Side chains at the interface of a minibinder and a BLUF domain protein

The target is a BLUF domain-containing protein from Alphaproteobacteria: MLCRLLYVSRISDAAAANLPHAMEEILVVSARRNTPDAVTGLLLADGASFVQVLEGPDARVIACYERILQDQRHHDIRLRSLASIDERSFPRWSMCGLTLSDLEDKLLAASDIAFELREADPGALLQHLEGLAARHARQLDAAHAKLVAASSSSGRASPTV

The starting minibinder: MPPEPTDRQVLAAALEFLRLASESGNLPVELVFFPDGTTVIVRVYRPGSDEPVAEFRIRLRPQ

The two are predicted to dock like this:
Amino acid sequence: MLCRLLYVSRISDAAAANLPHAMEEILVVSARRNTPDAVTGLLLADGASFVQVLEGPDARVIACYERILQDQRHHDIRLRSLASIDERSFPRWSMCGLTLSDLEDKLLAASDIAFELREADPGALLQHLEGLAARHARQLDAAHAKLVAASSSSGRASPTV
Amino acid sequence: MPPEPTDRQVLAAALEFLRLASESGNLPVELVFFPDGTTVIVRVYRPGSDEPVAEFRIRLRPQ
């Protein structure tokens, strides 16, 4: 069964101290693990919280989420939605990431809508993530290609597919 | 007195429910979890529609 899982969490203090580095580590490992499992999705960080969507075969998505529950780079992890789906919203990336940097934060603030990722309705949150992915699709495609190349780099014993 | 269910047990139960609901009606189903973990909304959709045809509220834990 094709499913979608959405969760929110708090970024640990250690990861938040160097968020670009923490994001890179997460994304490389995620792309490597998710490619053979046909898991796709998007990771969003707003400086304090992660929001992540996972899509794929239900057993693989659940196994991925169980590993995420053990990751020390975040805590207070809350499952927000689990759904059966006919079609993926994020089919292009085994995992990709966006940080709500000053540029993205300005766009959210300009909306005049108080938006709190941890409390947002999951449907509204999914629509927001879809909009970000569409707006930044070229950047995400390029970043994903680099992650796939890095995942199969020389000096490692386990290339990705 | 049984201990509180783990996140893994809740996840396993939610997945099993989703599988059964999907197989029984062949309709898209969404489980929406409240941020405080007290409530789950079950939404059933007509294929290709973003409007639910049924919605159930399940209280997971009283205060």

All structures and outcomes here are computed predictions that have not been verified by measurement.

What happens if F33, on the binder's first strand, becomes glutamate? With F33E, predicted affinity falls sharply. The phenylalanine lies against target L79, R80 and S81 and hydrogen bonds to R80 through the backbone, whereas the variant cannot be placed reliably. A charge near R80 is apparently no substitute for a broad nonpolar ring. The starting design remains the parent, the best so far, on which each step builds.

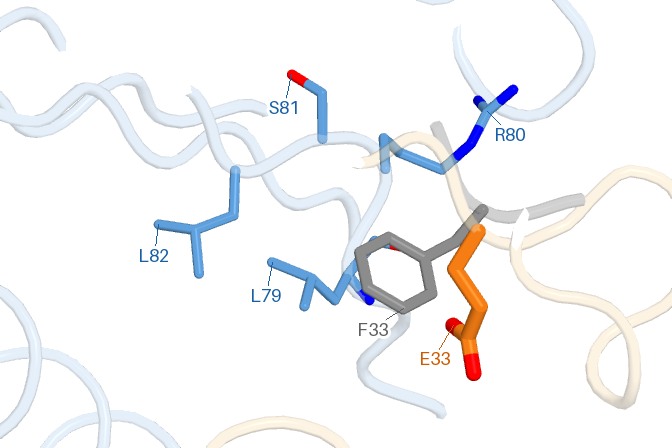
F33E beside target L79, R80, S81 and L82, with the old side chain in gray, the new one in orange and the target's residues in blue. These views use one predicted model apiece and draw its polar contacts as dashes; some don't hold up in repeat predictions, and the text doesn't count them.

How does the binder respond to R8G/F34Y, in its first helix and a loop? The pair is predicted to be tolerated, leaving affinity about the same. R8 only grazes target E66, F34 only grazes target R80, and neither replacement holds a contact, so there is probably little to lose. Binder R43 gains a salt bridge to target D121, but the parent stays.

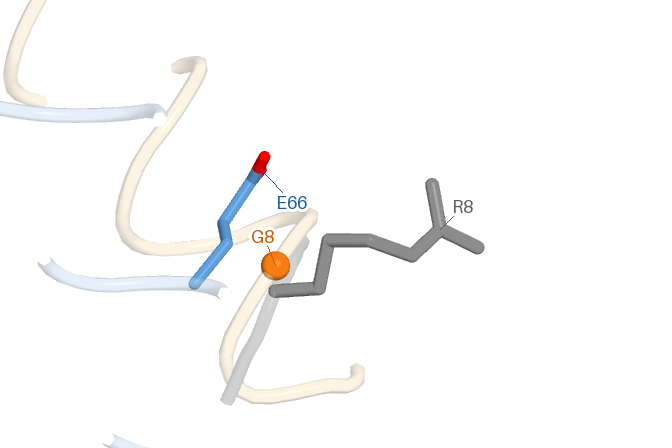
R8G near target E66.

What about L11F/L18E, both in the first helix? This step is predicted to be severely damaging, and no dependable binding arrangement emerges. In the parent, L11 rests on target I62 and Y65, and L18 on target M1, L82, A83 and S84. Either extra bulk at 11 or a charge at the largely nonpolar site of 18 could be responsible.

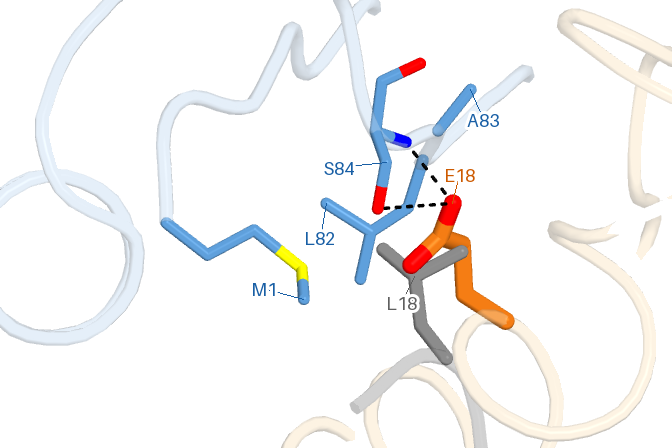
L18E with target M1, L82, A83 and S84.

Does L11I/E30D, which keeps the chemical class of each residue, make a difference? Predicted affinity falls. I11 still meets target I62 and Y65 and adds L79. On the strand, D30 stays against target A83 but lacks the hydrogen bond E30 makes to target S81. The shorter acid or the branched shape of isoleucine may be the cost, and this step cannot separate them.

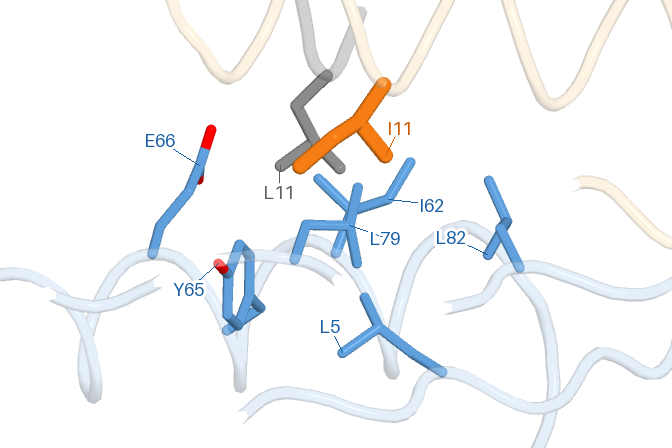
L11I among target L5, I62, Y65, E66, L79 and L82.

And L11D on its own? It is expected to reduce affinity greatly. The leucine's contacts with target I62 and Y65 give way to a complex too uncertain to interpret. Burying a carboxylate against these hydrophobic side chains would strip it of water with little in return, which likely explains the loss.

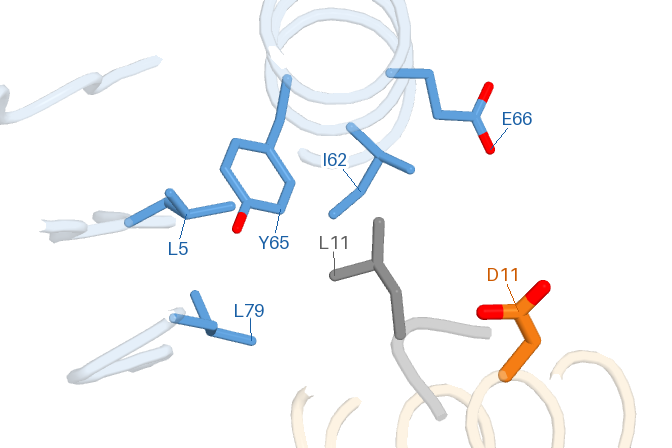
L11D, laid onto the earlier design's pose, near target I62, Y65 and L79.

What does L31V do in the middle of the first strand? It is predicted to be advantageous, and the variant becomes the parent. Both residues make the same backbone hydrogen bond with target L82, so the contacts do not explain the gain. Valine favors strand conformations and may steady the segment that pairs with the target.

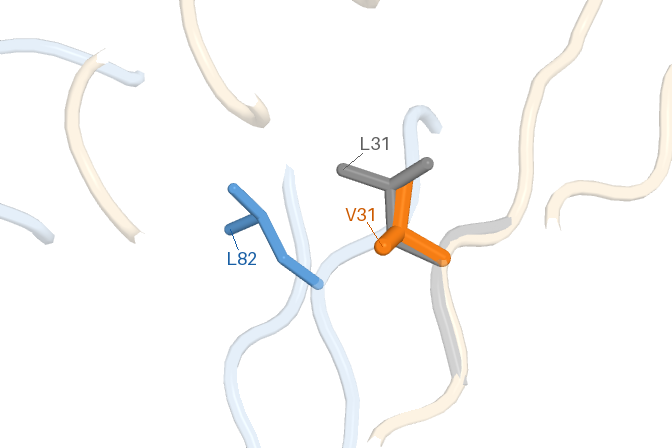
L31V next to target L82.

How does the helix take L15R? Predicted affinity drops steeply. Like the leucine, the arginine touches target I62, and it adds a salt bridge to target E66, while binder D7 reaches target L69. However, binder R19 loses its salt bridge to target D58, binder L18 leaves target S84, and binder P35 leaves target R80. The new ion pair seems to come at the expense of the wider fit.

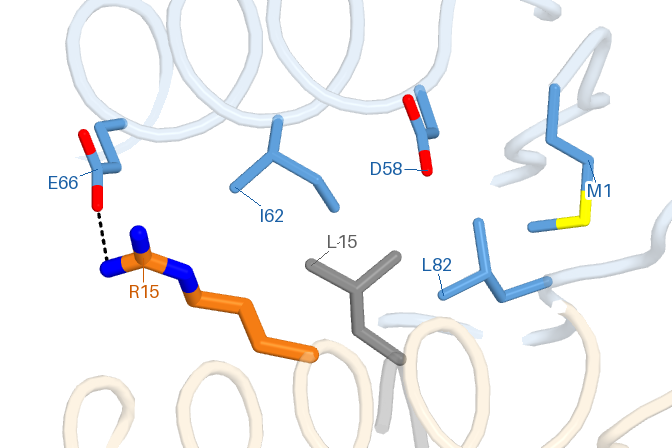
L15R among target M1, D58, I62, E66 and L82.

What follows from R8N/L11Q, which puts two amides on the helix? The pair is expected to reduce affinity substantially. N8 gives up a marginal touch on target Q70. Where L11 lies against target I62, Y65 and L79, Q11 hydrogen bonds to Y65 and keeps L79 but lets go of I62. The binder shifts, and its L18 comes away from target M1, A83 and S84. New contacts from binder L15 to target Y65 and binder S22 to target D58 apparently cannot replace that nonpolar packing.

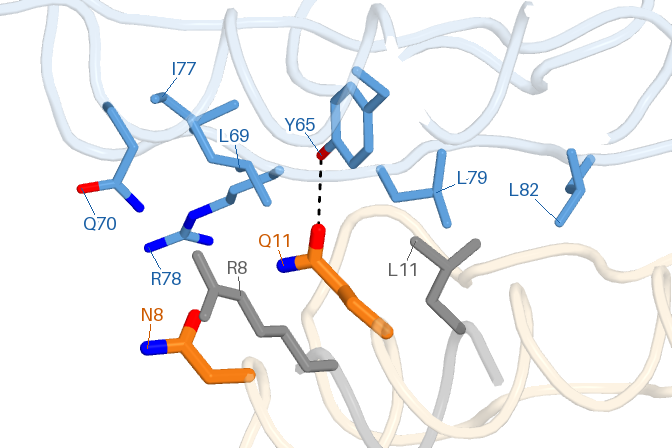
L11Q/R8N with target Y65, L69, Q70 and L79.

What of E30I, which turns a strand acid into a branched hydrophobe? It is predicted to be highly damaging. Either side chain lies against target A83, but in the variant binder L18 loses A83, and binder P35 loses both its hydrogen bond to target R78 and its contact with R80. Isoleucine may alter how the strand sits, with effects that reach its far end.

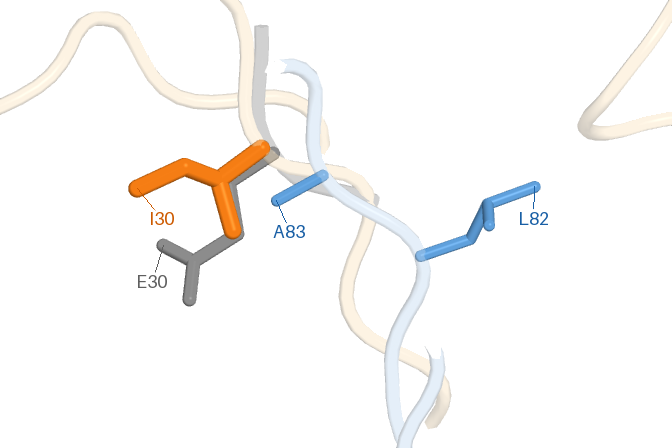
E30I beside target L82 and A83.

How does the combination D7A/S22R/E30I fare? Predicted affinity falls a long way, and the model finds no convincing placement. In the parent, helix residues D7 and S22 just brush target I77 and M1, respectively, and E30 touches target A83. Since E30I alone is predicted to be so costly, we learn little about the other two substitutions.

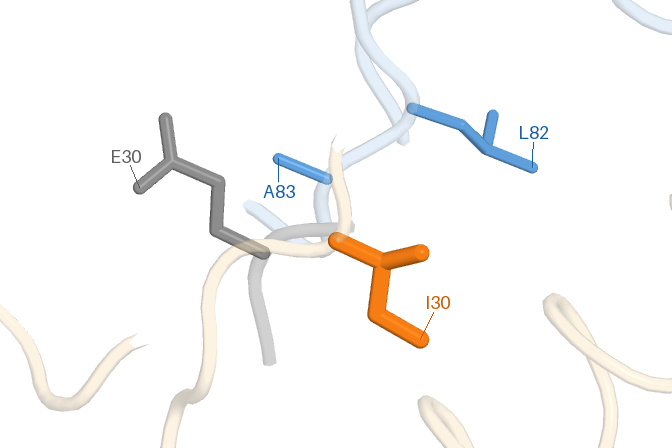
E30I with target L82 and A83.

What happens with S22R/V29A, on the helix and the strand? Predicted affinity rises, and this becomes the parent. Where serine hardly reaches target M1, R22 lies along target M1 and S84, hydrogen bonds to S84 and the backbone of I85, and forms a salt bridge with D86. A29 keeps the valine's backbone hydrogen bonds to target S84. The arginine's reach and charge plausibly suit this polar edge, though the smaller alanine may also contribute.

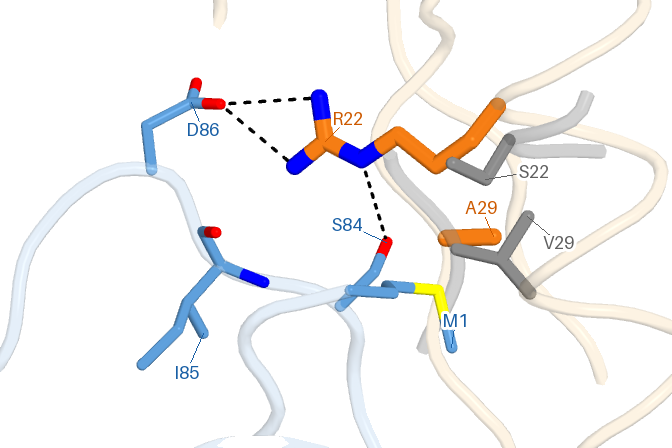
V29A/S22R with target M1, S84, I85 and D86.

What is the effect of L18V/V31K/F33D? It is expected to reduce affinity drastically, leaving no trustworthy complex. The step shortens the leucine that covers target M1, L82 and A83, puts a charge on the residue paired with target L82, and removes the ring from target L79, R80 and S81. The loss echoes F33E, but any of the three could contribute.

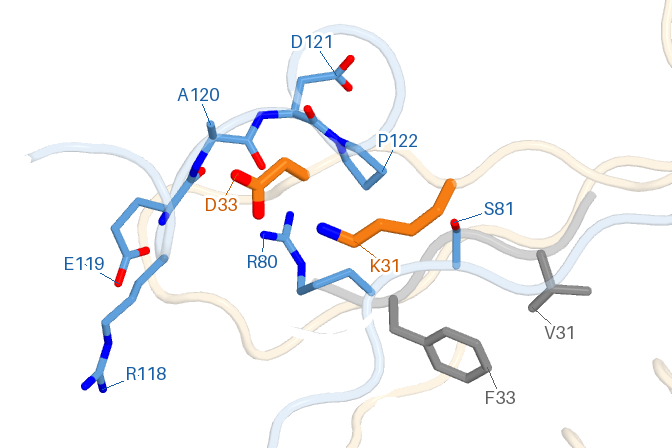
F33D/V31K, laid onto the earlier design's pose, near target R80, S81, E119 and P122.

Where does L11M/P35T lead? Predicted affinity falls markedly. M11 keeps target I62 and Y65 and adds L79. In the loop after the strand, T35 merely touches target R78, whereas proline makes a backbone hydrogen bond to it and rests on target R80 and E119. Binder E30 regains its bond to target S81, but binder L15 loses target D58, and binder R22 loosens from target S84 and I85. Proline's rigidity may matter, although methionine could share the blame.

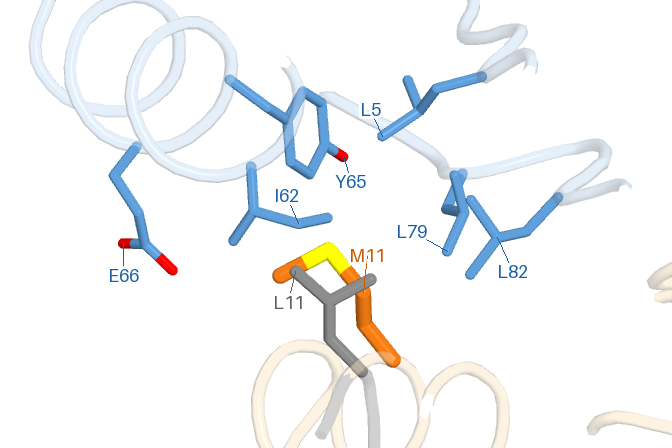
L11M among target I62, Y65, L79 and L82.

What about R8K/A12R/A54D, in the first helix and third strand? The set is expected to enhance affinity and is carried forward. In the current parent, R8 forms a salt bridge with target E66. K8 does not, and positions 12 and 54 have no lasting target contact before or after. The contacts therefore offer no explanation, and no single substitution can be credited.

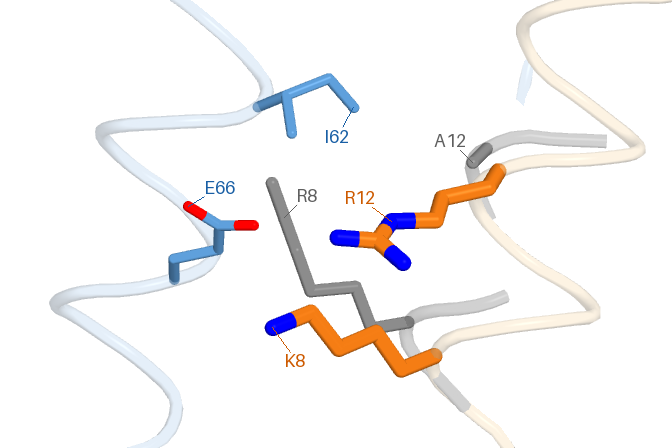
R8K/A12R near target I62 and E66.

How does this parent respond to P2T/L15R/E30I? The step is predicted to be very damaging. Position 2, in a loop, stays clear of the target. R15 trades the leucine's contacts with target D58 and L82 for I62 and a salt bridge to E66, while I30 only skims target S81, L82 and A83. The binder moves, forming a salt bridge from its E4 to target R78, but its L11, L18 and R19 lose target I62, A83 and M1, respectively.

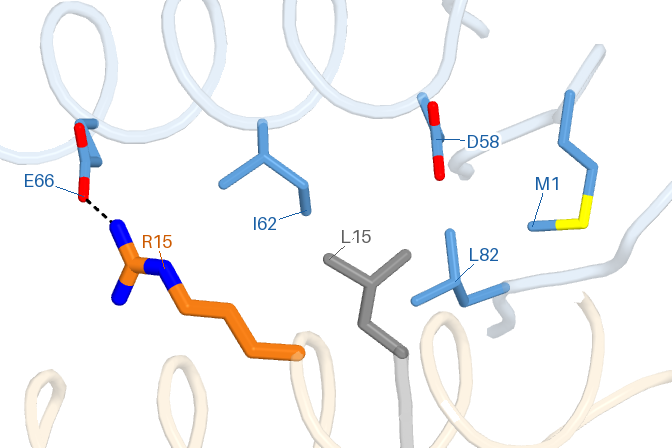
L15R with target D58, I62, E66 and L82.

And L15R/E30I, with P2 left in place? Again predicted affinity falls steeply, so the loss does not require P2T. R15 once more pairs with target E66, and I30 moves from the glutamate's site on target A83 to lie against L82 and bond to its backbone. The binder shifts, and its L11, L18 and R19 lose the same partners. In every variant carrying it, R15 appears to draw the helix toward E66 at the cost of other contacts.

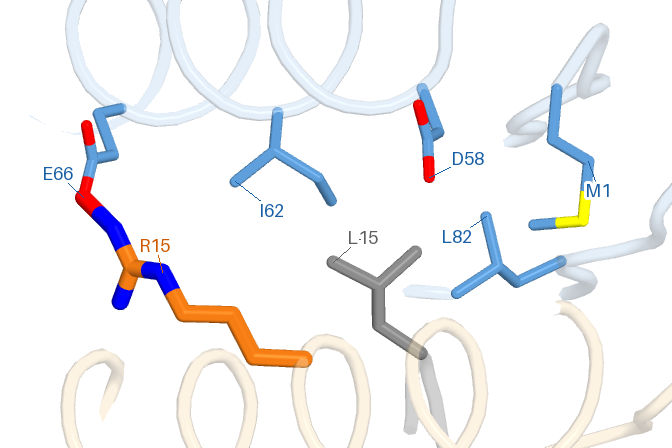
L15R beside target M1, D58, I62, E66 and L82.

What comes of R19W/F33L/P35H, across helix, strand and loop? It is expected to reduce affinity greatly. R19 rests on target M1 and forms a salt bridge with D58, while W19 scarcely meets either. L33 keeps the phenylalanine's packing partners and its backbone pairing with target R80, but loses some hydrogen bonding there. H35 touches target R78 without proline's hydrogen bond or its contacts with R80 and E119. Binder R22 also loosens from target S84 and I85. These losses may add up, but their shares are unknown.

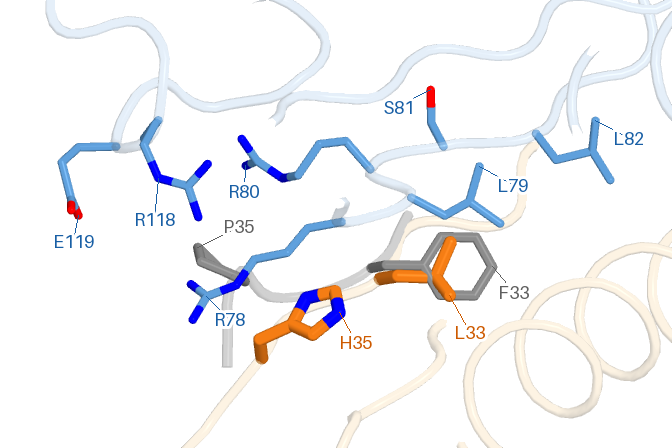
F33L/P35H with target R78, L79, R80, S81 and E119.

The best design carries R8K/A12R/S22R/V29A/L31V/A54D. Its interface is modelled with confidence, and its predicted affinity is far above that of the start.

The final sequence: MPPEPTDKQVLRAALEFLRLARESGNLPAEVVFFPDGTTVIVRVYRPGSDEPVDEFRIRLRPQ

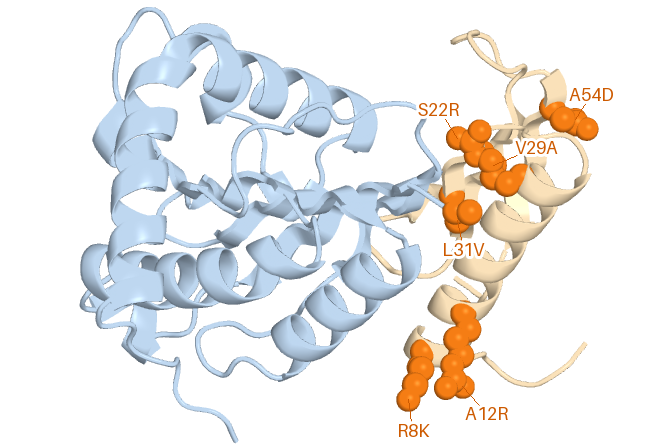
The whole final complex, with the target in pale blue, the binder in pale orange and the side chains that differ from the start as orange spheres.

So what does this target want from a binder? The predictions favor a strand that pairs with the backbone of target R80, L82 and S84 through binder positions 33, 31 and 29. They favor phenylalanine at 33, valine over leucine at 31, and glutamate over isoleucine at 30. Binder V32 rests on target P122, and proline at 35 meets target R78, R80 and E119, though neither is tested alone.

On the helix, the predictions favor leucines at 11, 15 and 18, covering target I62, Y65, L82 and A83. Arginines lie beside them, R19 pairing with target D58, and R22, introduced together with A29, pairing with target D86.

The predictions argue against acids at binder positions 11 and 33, arginine at 15 and isoleucine at 30. Combined steps also cast doubt on other replacements for L11, L18, R19 and P35. A new salt bridge or hydrogen bond seems worthwhile only when the nonpolar packing and strand pairing around it stay in place.